# Changes to a minibinder against a DUF5615 protein

The target was a DUF5615 domain-containing protein from Candidatus Desantisbacteria, possibly a single domain of it.

Target sequence: MKILIDENLPYSTKFVLNELEHDVRDVKDTNLRGEEDKRIFAFAQSEERIFITRDMDFANILKYPPGTHGGIIILRLPMERCVEEINEVIREFFQEITEEKIKGAIIIIEEGKYRIRR

Starting binder, 91 residues: NEYAEEIEEYLLKLFNEADNELYDVIEEERGDGKNVEYDEEYREFIALLIEIYYRVLERALRENLSFEEARRIFVEEFEELIEYVRARLAQ

Computed backbone of the complex, before any changes:
């Protein structure tokens, strides 16, 4: 899968998803570092990437209509979760889900479950 | 115009919060812990919430409502939607 990781996720998440043989880019590695959400999301769309973030603003189906993008995954976990716990949740999710289910969807990952808007 | 952009963005935030609460209500009423992802009833209910958003936005633009007035109307209509959802799912 082609993936863009937002600045609010651990940089090590890139390597976790690379181990699963995905094509992963991190905003931290680009000239988009520190840019507005619109520009970061436009970049994800231009490369047809699934966008992973912790910002719930991206859950808004009126701002990001399902079917109009490559997929948005929002991680809604307690802030005290360590990097290793975050990465394990992400690893398990990507081992379980298909690209077909992600494409065009907004998915919110929570403790022990996920929600899909499509 | 600046007001139109500001009130639209404000109501979009209320919509996003309401959508998440609607999902919680549906999940609670069913009590089975399953994902709501393929739920035809959620699709019906979200369409009603979208209608609330557009009705309140249109009224706010027409009447130049304050943000507080627009929020009050949105919340009132959303609470009515939640009562309807709970009644539907209780049957």
């Amino acid at each position: 899968m082609k993936i863009l990781i937002d600045e609010n996720l651990p940089y090590s998440t890139k390597f976790v998803l690379n181990e699963l043989e995905h094509d992963v880019r991190d905003v931290k590695d680009t000239n988009l570092r520190g840019e507005e959400d619109k520009r970061i999301f436009a970049f994800a769309q231009s490369e047809e990437r699934i966008f992973i973030t912790r910002d719930m603003d991206f859950a808004n189906i009126l701002k990001y209509p399902p079917g109009t993008h490559g997929g948005i995954i929002i991680l809604r976990l307690p802030m005290e979760r360590c990097v290793e716990e975050i990465n394990e949740v992400i690893r398990e999710f990507f081992q379980e889900i298909t690209e077909e289910k992600i494409k065009g969807a907004i998915i919110i990952i929570e403790e022990g479950k996920y929600r899909i808007r499509r | 115009n600046e007001y139109a952009e500001e009130i639209e963005e404000y109501l979009l935030k209320l919509f996003n919060e309401a959508d998440n609460e609607l999902y919680d209500v549906i999940e609670e009423e069913r009590g089975d812990g399953k994902n709501v992802e393929y739920d035809e009833e959620y699709r019906e209910f979200i369409a009603l919430l979208i209608e609330i958003y557009y009705r309140v936005l249109e009224r706010a633009l027409r009447e130049n409502l304050s943000f507080e007035e627009a929020r009050r109307i949105f919340v009132e209509e959303f609470e009515e939607l939640i009562e309807y959802v709970r009644a539907r799912l209780a049957q």

The site included a helix and loop spanning target M56 to K63, with hydrophobic I61 and L62, and a strand bearing positively charged K113, R115 and R117. The binder's first helix ran across both parts, and its second also met the loop. All structures and binding effects described here were computed, and none was measured. Each mutant was built from and compared with the baseline, the best design up to that point.

## E to N at position 9, N to Y at position 16

In the binder's first helix, E9 formed a salt bridge with target K63 near the like-charged D57, while N16 hydrogen-bonded to the target M56 backbone. The predicted effect was strongly negative. N9 had no steady partner, and Y16 lay against target M56 and A59. Losing both polar links may have outweighed contacts gained elsewhere with target R117 and R118.

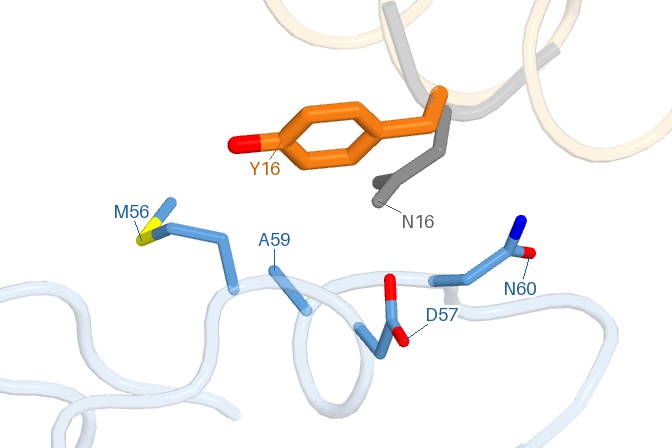
N to Y at position 16 beside target M56, A59 and N60, with the old side chain gray, the new orange and target residues blue. Each close-up shows one of several predicted models, with close polar atoms joined by dashes; only those that persist from model to model count as bonds in the text.

## F to M at position 15, E to M at position 27

Binder F15 rested on target I61 and L62, and E27 paired with target K113 and R115. This mutant was predicted to bind far worse. It could not be placed reliably on the target, so no contacts were available to explain the loss.

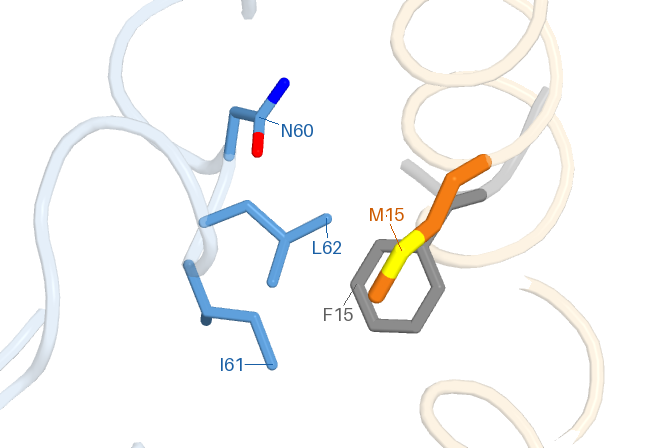
F to M at position 15, with target N60, I61 and L62.

## F to W at position 15, Y to L at position 42

Binder F15 covered target I61 and L62, while Y42, in the second helix, grazed target R117. Predicted affinity was much lower. W15 still reached the loop, but L42 had no steady contact, and binder N20 lost its hydrogen bond to target R117. The larger ring may have displaced the first helix.

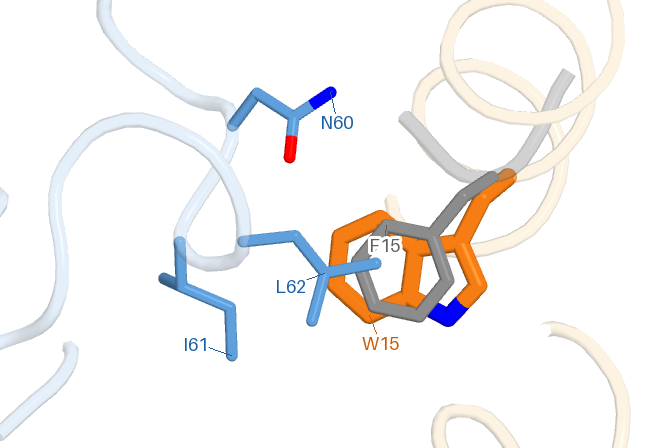
F to W at position 15, near target N60, I61 and L62.

## N to F at position 20, D to W at position 39

Binder N20 hydrogen-bonded to target R117, while D39, in the second helix, had no steady partner. The pair was predicted to be advantageous and entered the baseline. F20 nestled among target M56, A59, R76 and I108, whereas W39 made no lasting contact. Burial of nonpolar surface by the phenyl ring was the likelier source of the gain.

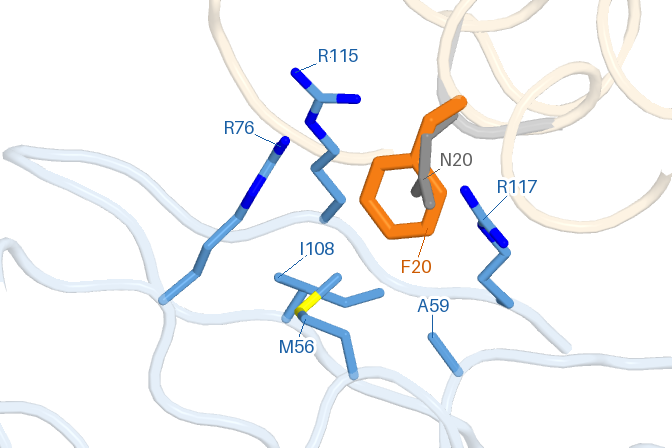
N to F at position 20, with target M56, A59, R76 and I108.

## F to N at position 20, E to Y at position 21

Binder F20 occupied the patch around target M56 and I108, and E21 had no regular contact. The predicted effect was negative. N20 only brushed the patch, and Y21 found no partner. Since W39 was still present, this supported F20 as the useful change, although a cost from Y21 could not be excluded.

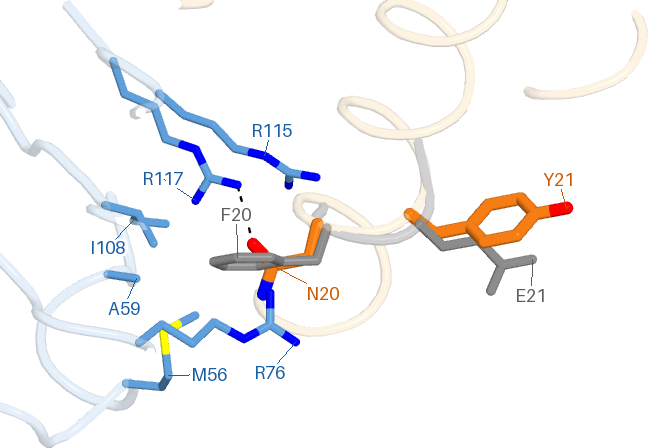
F to N at position 20 and E to Y at position 21, with target M56, I108 and R117.

## L to E at position 12, F to E at position 20

Binder L12 leaned on target L62 and K63, and F20 on the target M56 patch. These changes were predicted to be severely damaging. E20 gained a salt bridge to target R76, but E12 hardly reached the loop, and binder E9 and N16 lost their polar links. Carboxylates are costly to remove from water and probably suited these nonpolar surfaces poorly.

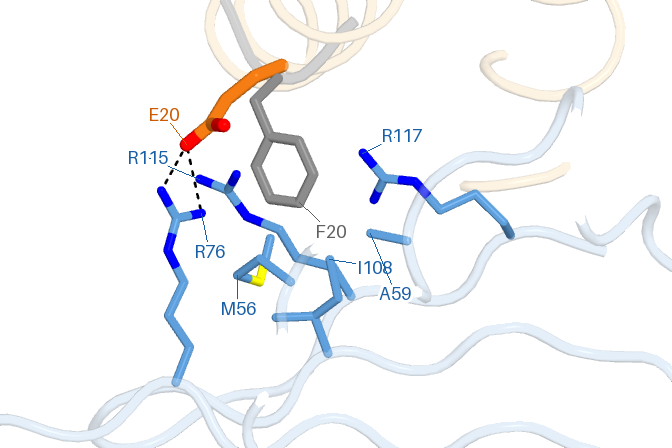
F to E at position 20, beside target M56, R76 and I108.

## N to L at position 16, E to Y at position 27

Binder N16 bonded to the target M56 backbone, and E27 bridged to target K113 and R115. Predicted affinity was about the same, and the baseline stayed. L16 contacted target A59 and N60, and Y27 lay along target K113. New packing may have offset the lost polar interactions, neither of which appeared essential.

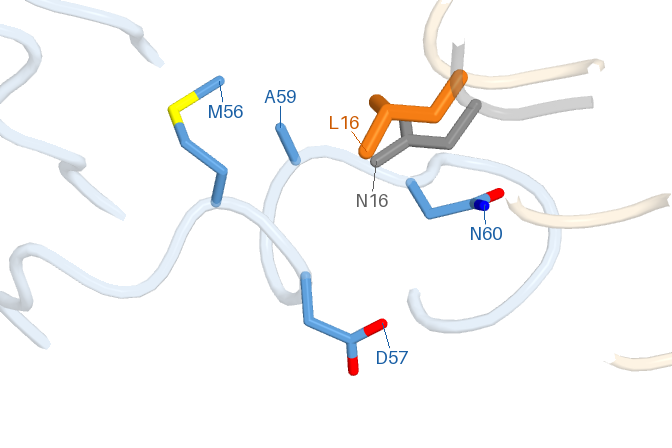
N to L at position 16, with target M56, A59 and N60.

## F to L at position 15, F to S at position 20

Binder F15 sat on target I61 and L62, and F20 on the target M56 patch. The predicted effect was strongly negative. No dependable bound arrangement emerged, so the idea that removing both rings left too little buried surface remained an inference.

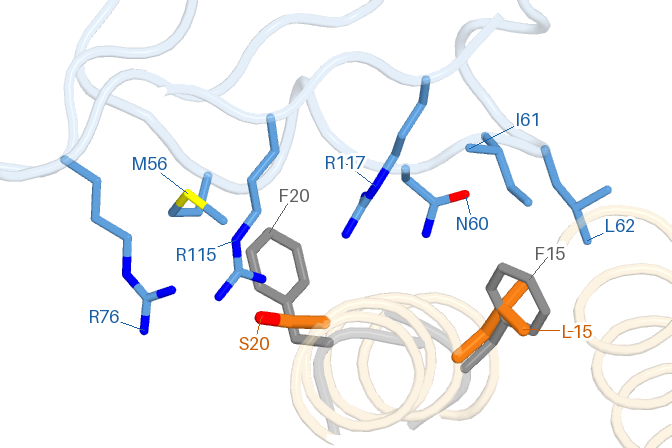
F to S at position 20 and F to L at position 15, with target M56, I61, L62 and R76.

## L to N at position 12, F to Y at position 15

Binder L12 and F15 shared target L62, with L12 also touching target K63. The mutant was predicted to bind much worse. N12 hydrogen-bonded to target N60 but left L62. Y15 kept the ring's contacts, while binder I46 lost target I61. Added polarity probably disturbed this hydrophobic cluster, though either change could have been responsible.

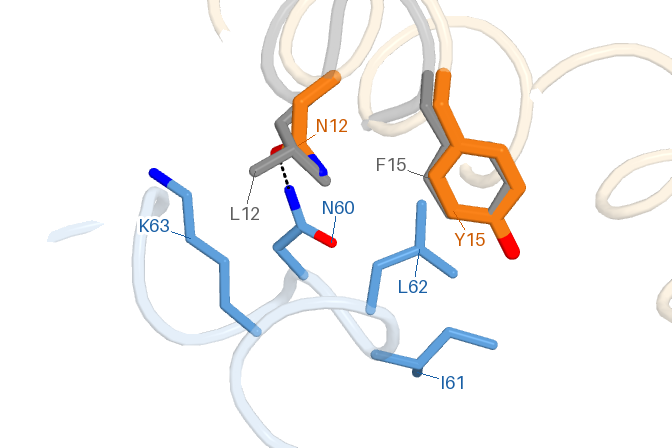
L to N at position 12 and F to Y at position 15, beside target N60 to K63.

## Y to K at position 42, I to P at position 50

In the binder's second helix, Y42 lay against target R117 and I50 against target L62. Predicted affinity was far lower. P50 still touched L62, but K42 had no steady partner, and binder N35 and I46 lost packing. Proline may have distorted the helix, and lysine may have been repelled by the target arginine.

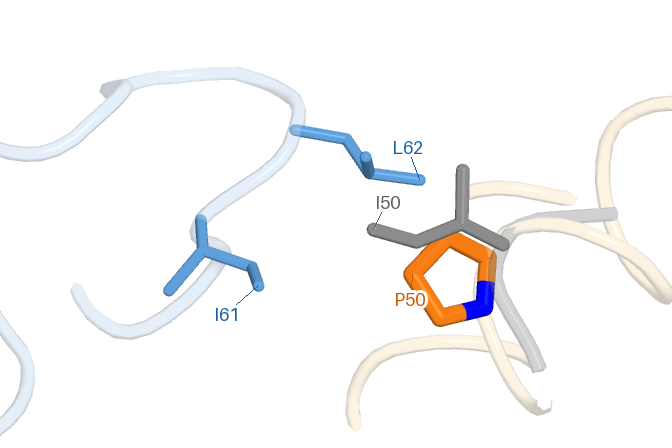
I to P at position 50, with target I61 and L62.

## F to T at position 20, N to G at position 35

Binder F20 covered the target M56 patch, and N35, in a binder loop, hydrogen-bonded to the target Y114 backbone. The pair was predicted to be damaging. T20 and G35 made only glancing contacts. Threonine was probably too small to replace the ring, while glycine's share was unclear.

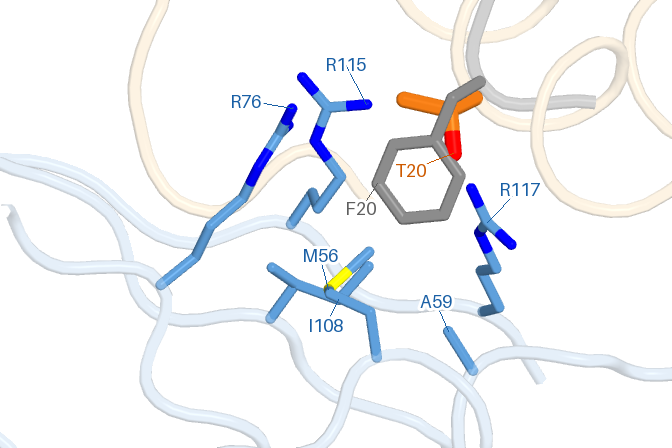
F to T at position 20, near target M56, R76 and I108.

## Y to E at position 23, N to G at position 35

Binder Y23 rested on target R115, and N35 held target Y114. This mutant was predicted to bind better and became the baseline. E23 formed salt bridges with target R115 and R117, and binder D19 and F20 gained packing against R117. G35 had no steady contact. A carboxylate paired with two arginines seemed the likely benefit, although it was never tested alone.

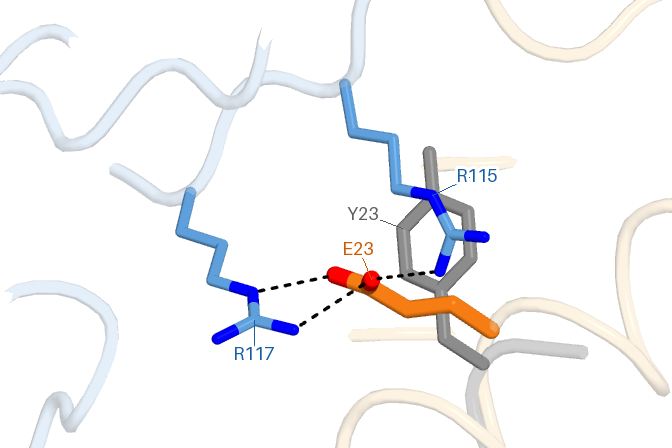
Y to E at position 23, with target R115 and R117.

## D to P at position 19, Y to N at position 42

Binder D19 formed a salt bridge with target R117, which binder Y42 only skimmed. Predicted affinity was lower. P19 touched R117 without the charge pairing, N42 had no steady partner, and F20 lost target A59. Proline lacks a backbone amide hydrogen and may have strained the first helix, outweighing new contacts from binder W39 and I50.

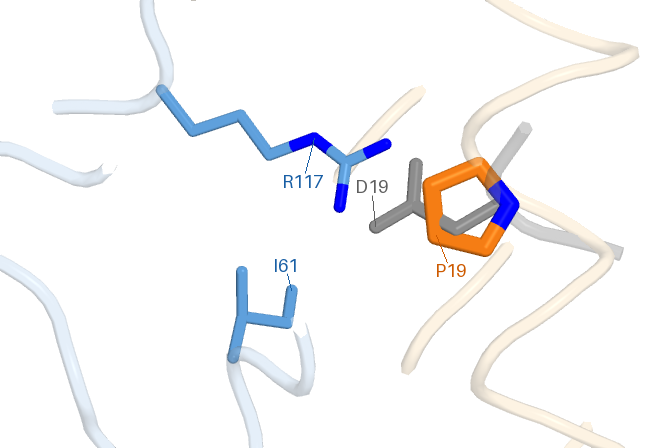
D to P at position 19, beside target I61 and R117.

## F to V at position 20, Y to E at position 53

Binder F20 spanned the patch from target M56 to R117, and Y53, in the second helix, met target L62. The changes were predicted to be highly damaging. The modelled complex was too uncertain to assign contacts. Shrinking one hydrophobic side chain and putting a charge in place of another plausibly weakened both areas.

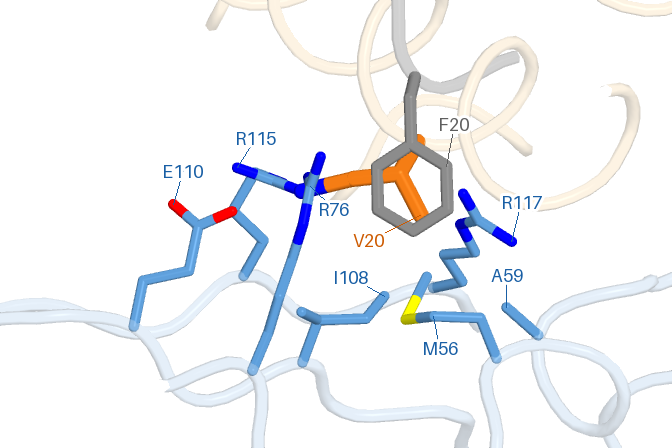
F to V at position 20, with target M56, R76, I108 and R117.

## D to L at position 19, Y to F at position 53

Binder D19 paired with target R117, and Y53 lay on target L62. The pair was predicted to be tolerated, with no clear gain, and was not kept. L19 touched target I61 and R117, F53 retained L62, and binder E27 lost its bridge to target K113. Leucine, which suits a helix better than proline, may have replaced charge pairing with packing.

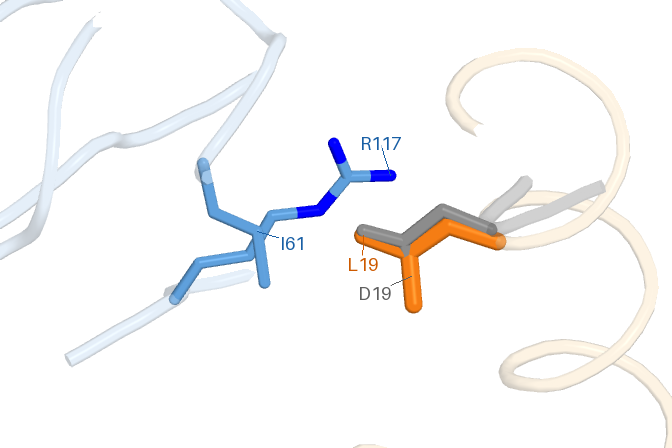
D to L at position 19, near target I61 and R117.

## I to V at position 46, Y to F at position 53

Binder I46 and Y53 contacted target I61 and L62, respectively. The predicted effect was roughly neutral, leaving the baseline in place. The shorter V46 scarcely reached I61, while F53 stayed on L62. Neither the extra carbon of isoleucine nor the tyrosine hydroxyl seemed to contribute much.

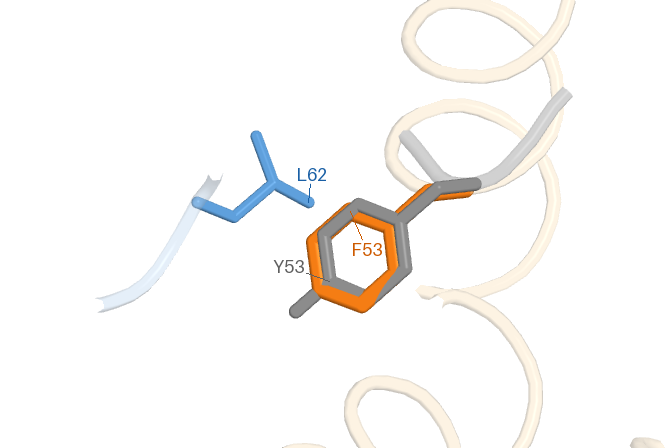
Y to F at position 53, with target L62.

## G to N at position 33, E to R at position 80

Neither G33, in a binder loop, nor E80, in the third helix, touched the target steadily. Predicted affinity was higher, and both changes were kept. N33 hydrogen-bonded to the target Y114 backbone, R80 found no target partner, and binder E23 lost its packing on target R115. The new bond may have secured the loop to the strand, though an indirect effect of R80 remained possible.

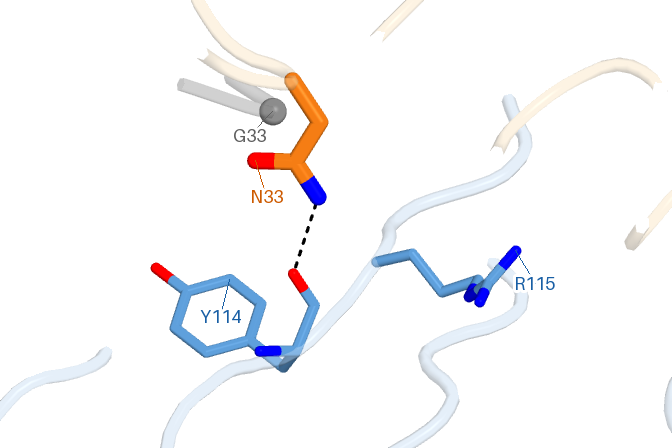
G to N at position 33, beside target Y114 and R115.

## The final design and what the target favored

The last mutant was the best overall, with a confidently modelled interface, and was predicted to bind far better than the start. Its new residues were F20, E23, N33, G35, W39 and R80.

Final sequence: NEYAEEIEEYLLKLFNEADFELEDVIEEERGDNKGVEYWEEYREFIALLIEIYYRVLERALRENLSFEEARRIFVEEFERLIEYVRARLAQ

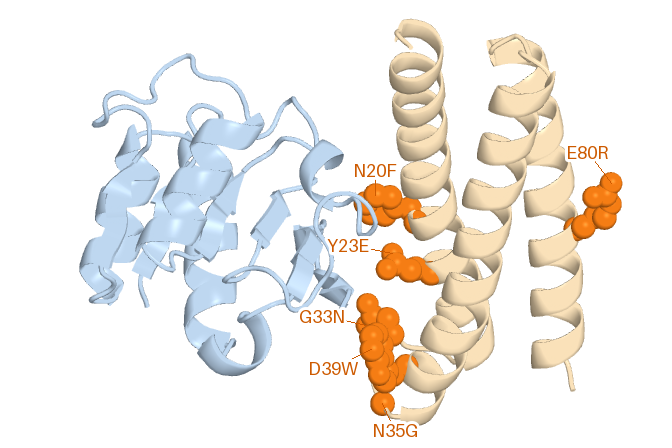
The whole final complex, with the target pale blue, the binder pale orange and side chains that differ from the start as orange spheres.

The predictions favored two hydrophobic anchors. Binder L12 and F15 held the loop around target I61 and L62, supported by I46, I50 and an aromatic ring at position 53. Binder F20 covered target M56, R76 and I108. Every mutant that replaced L12, F15 or F20 was predicted to bind worse, although each carried two changes.

Along the target's basic strand, the predictions favored acidic side chains, notably binder E23 against target R115 and R117, accompanied by binder D19, D24 and E27. They also favored an asparagine at binder position 33 that could reach the target Y114 backbone. Binder G35, W39 and R80 were carried along without evidence of a benefit of their own.

Binder positions 16, 19, 27, 46 and 53 appeared to accept some substitutions that retained at least light contact. The predictions argued against proline in the contacting helices, small or charged residues at position 20, and added polarity in the cluster around target L62.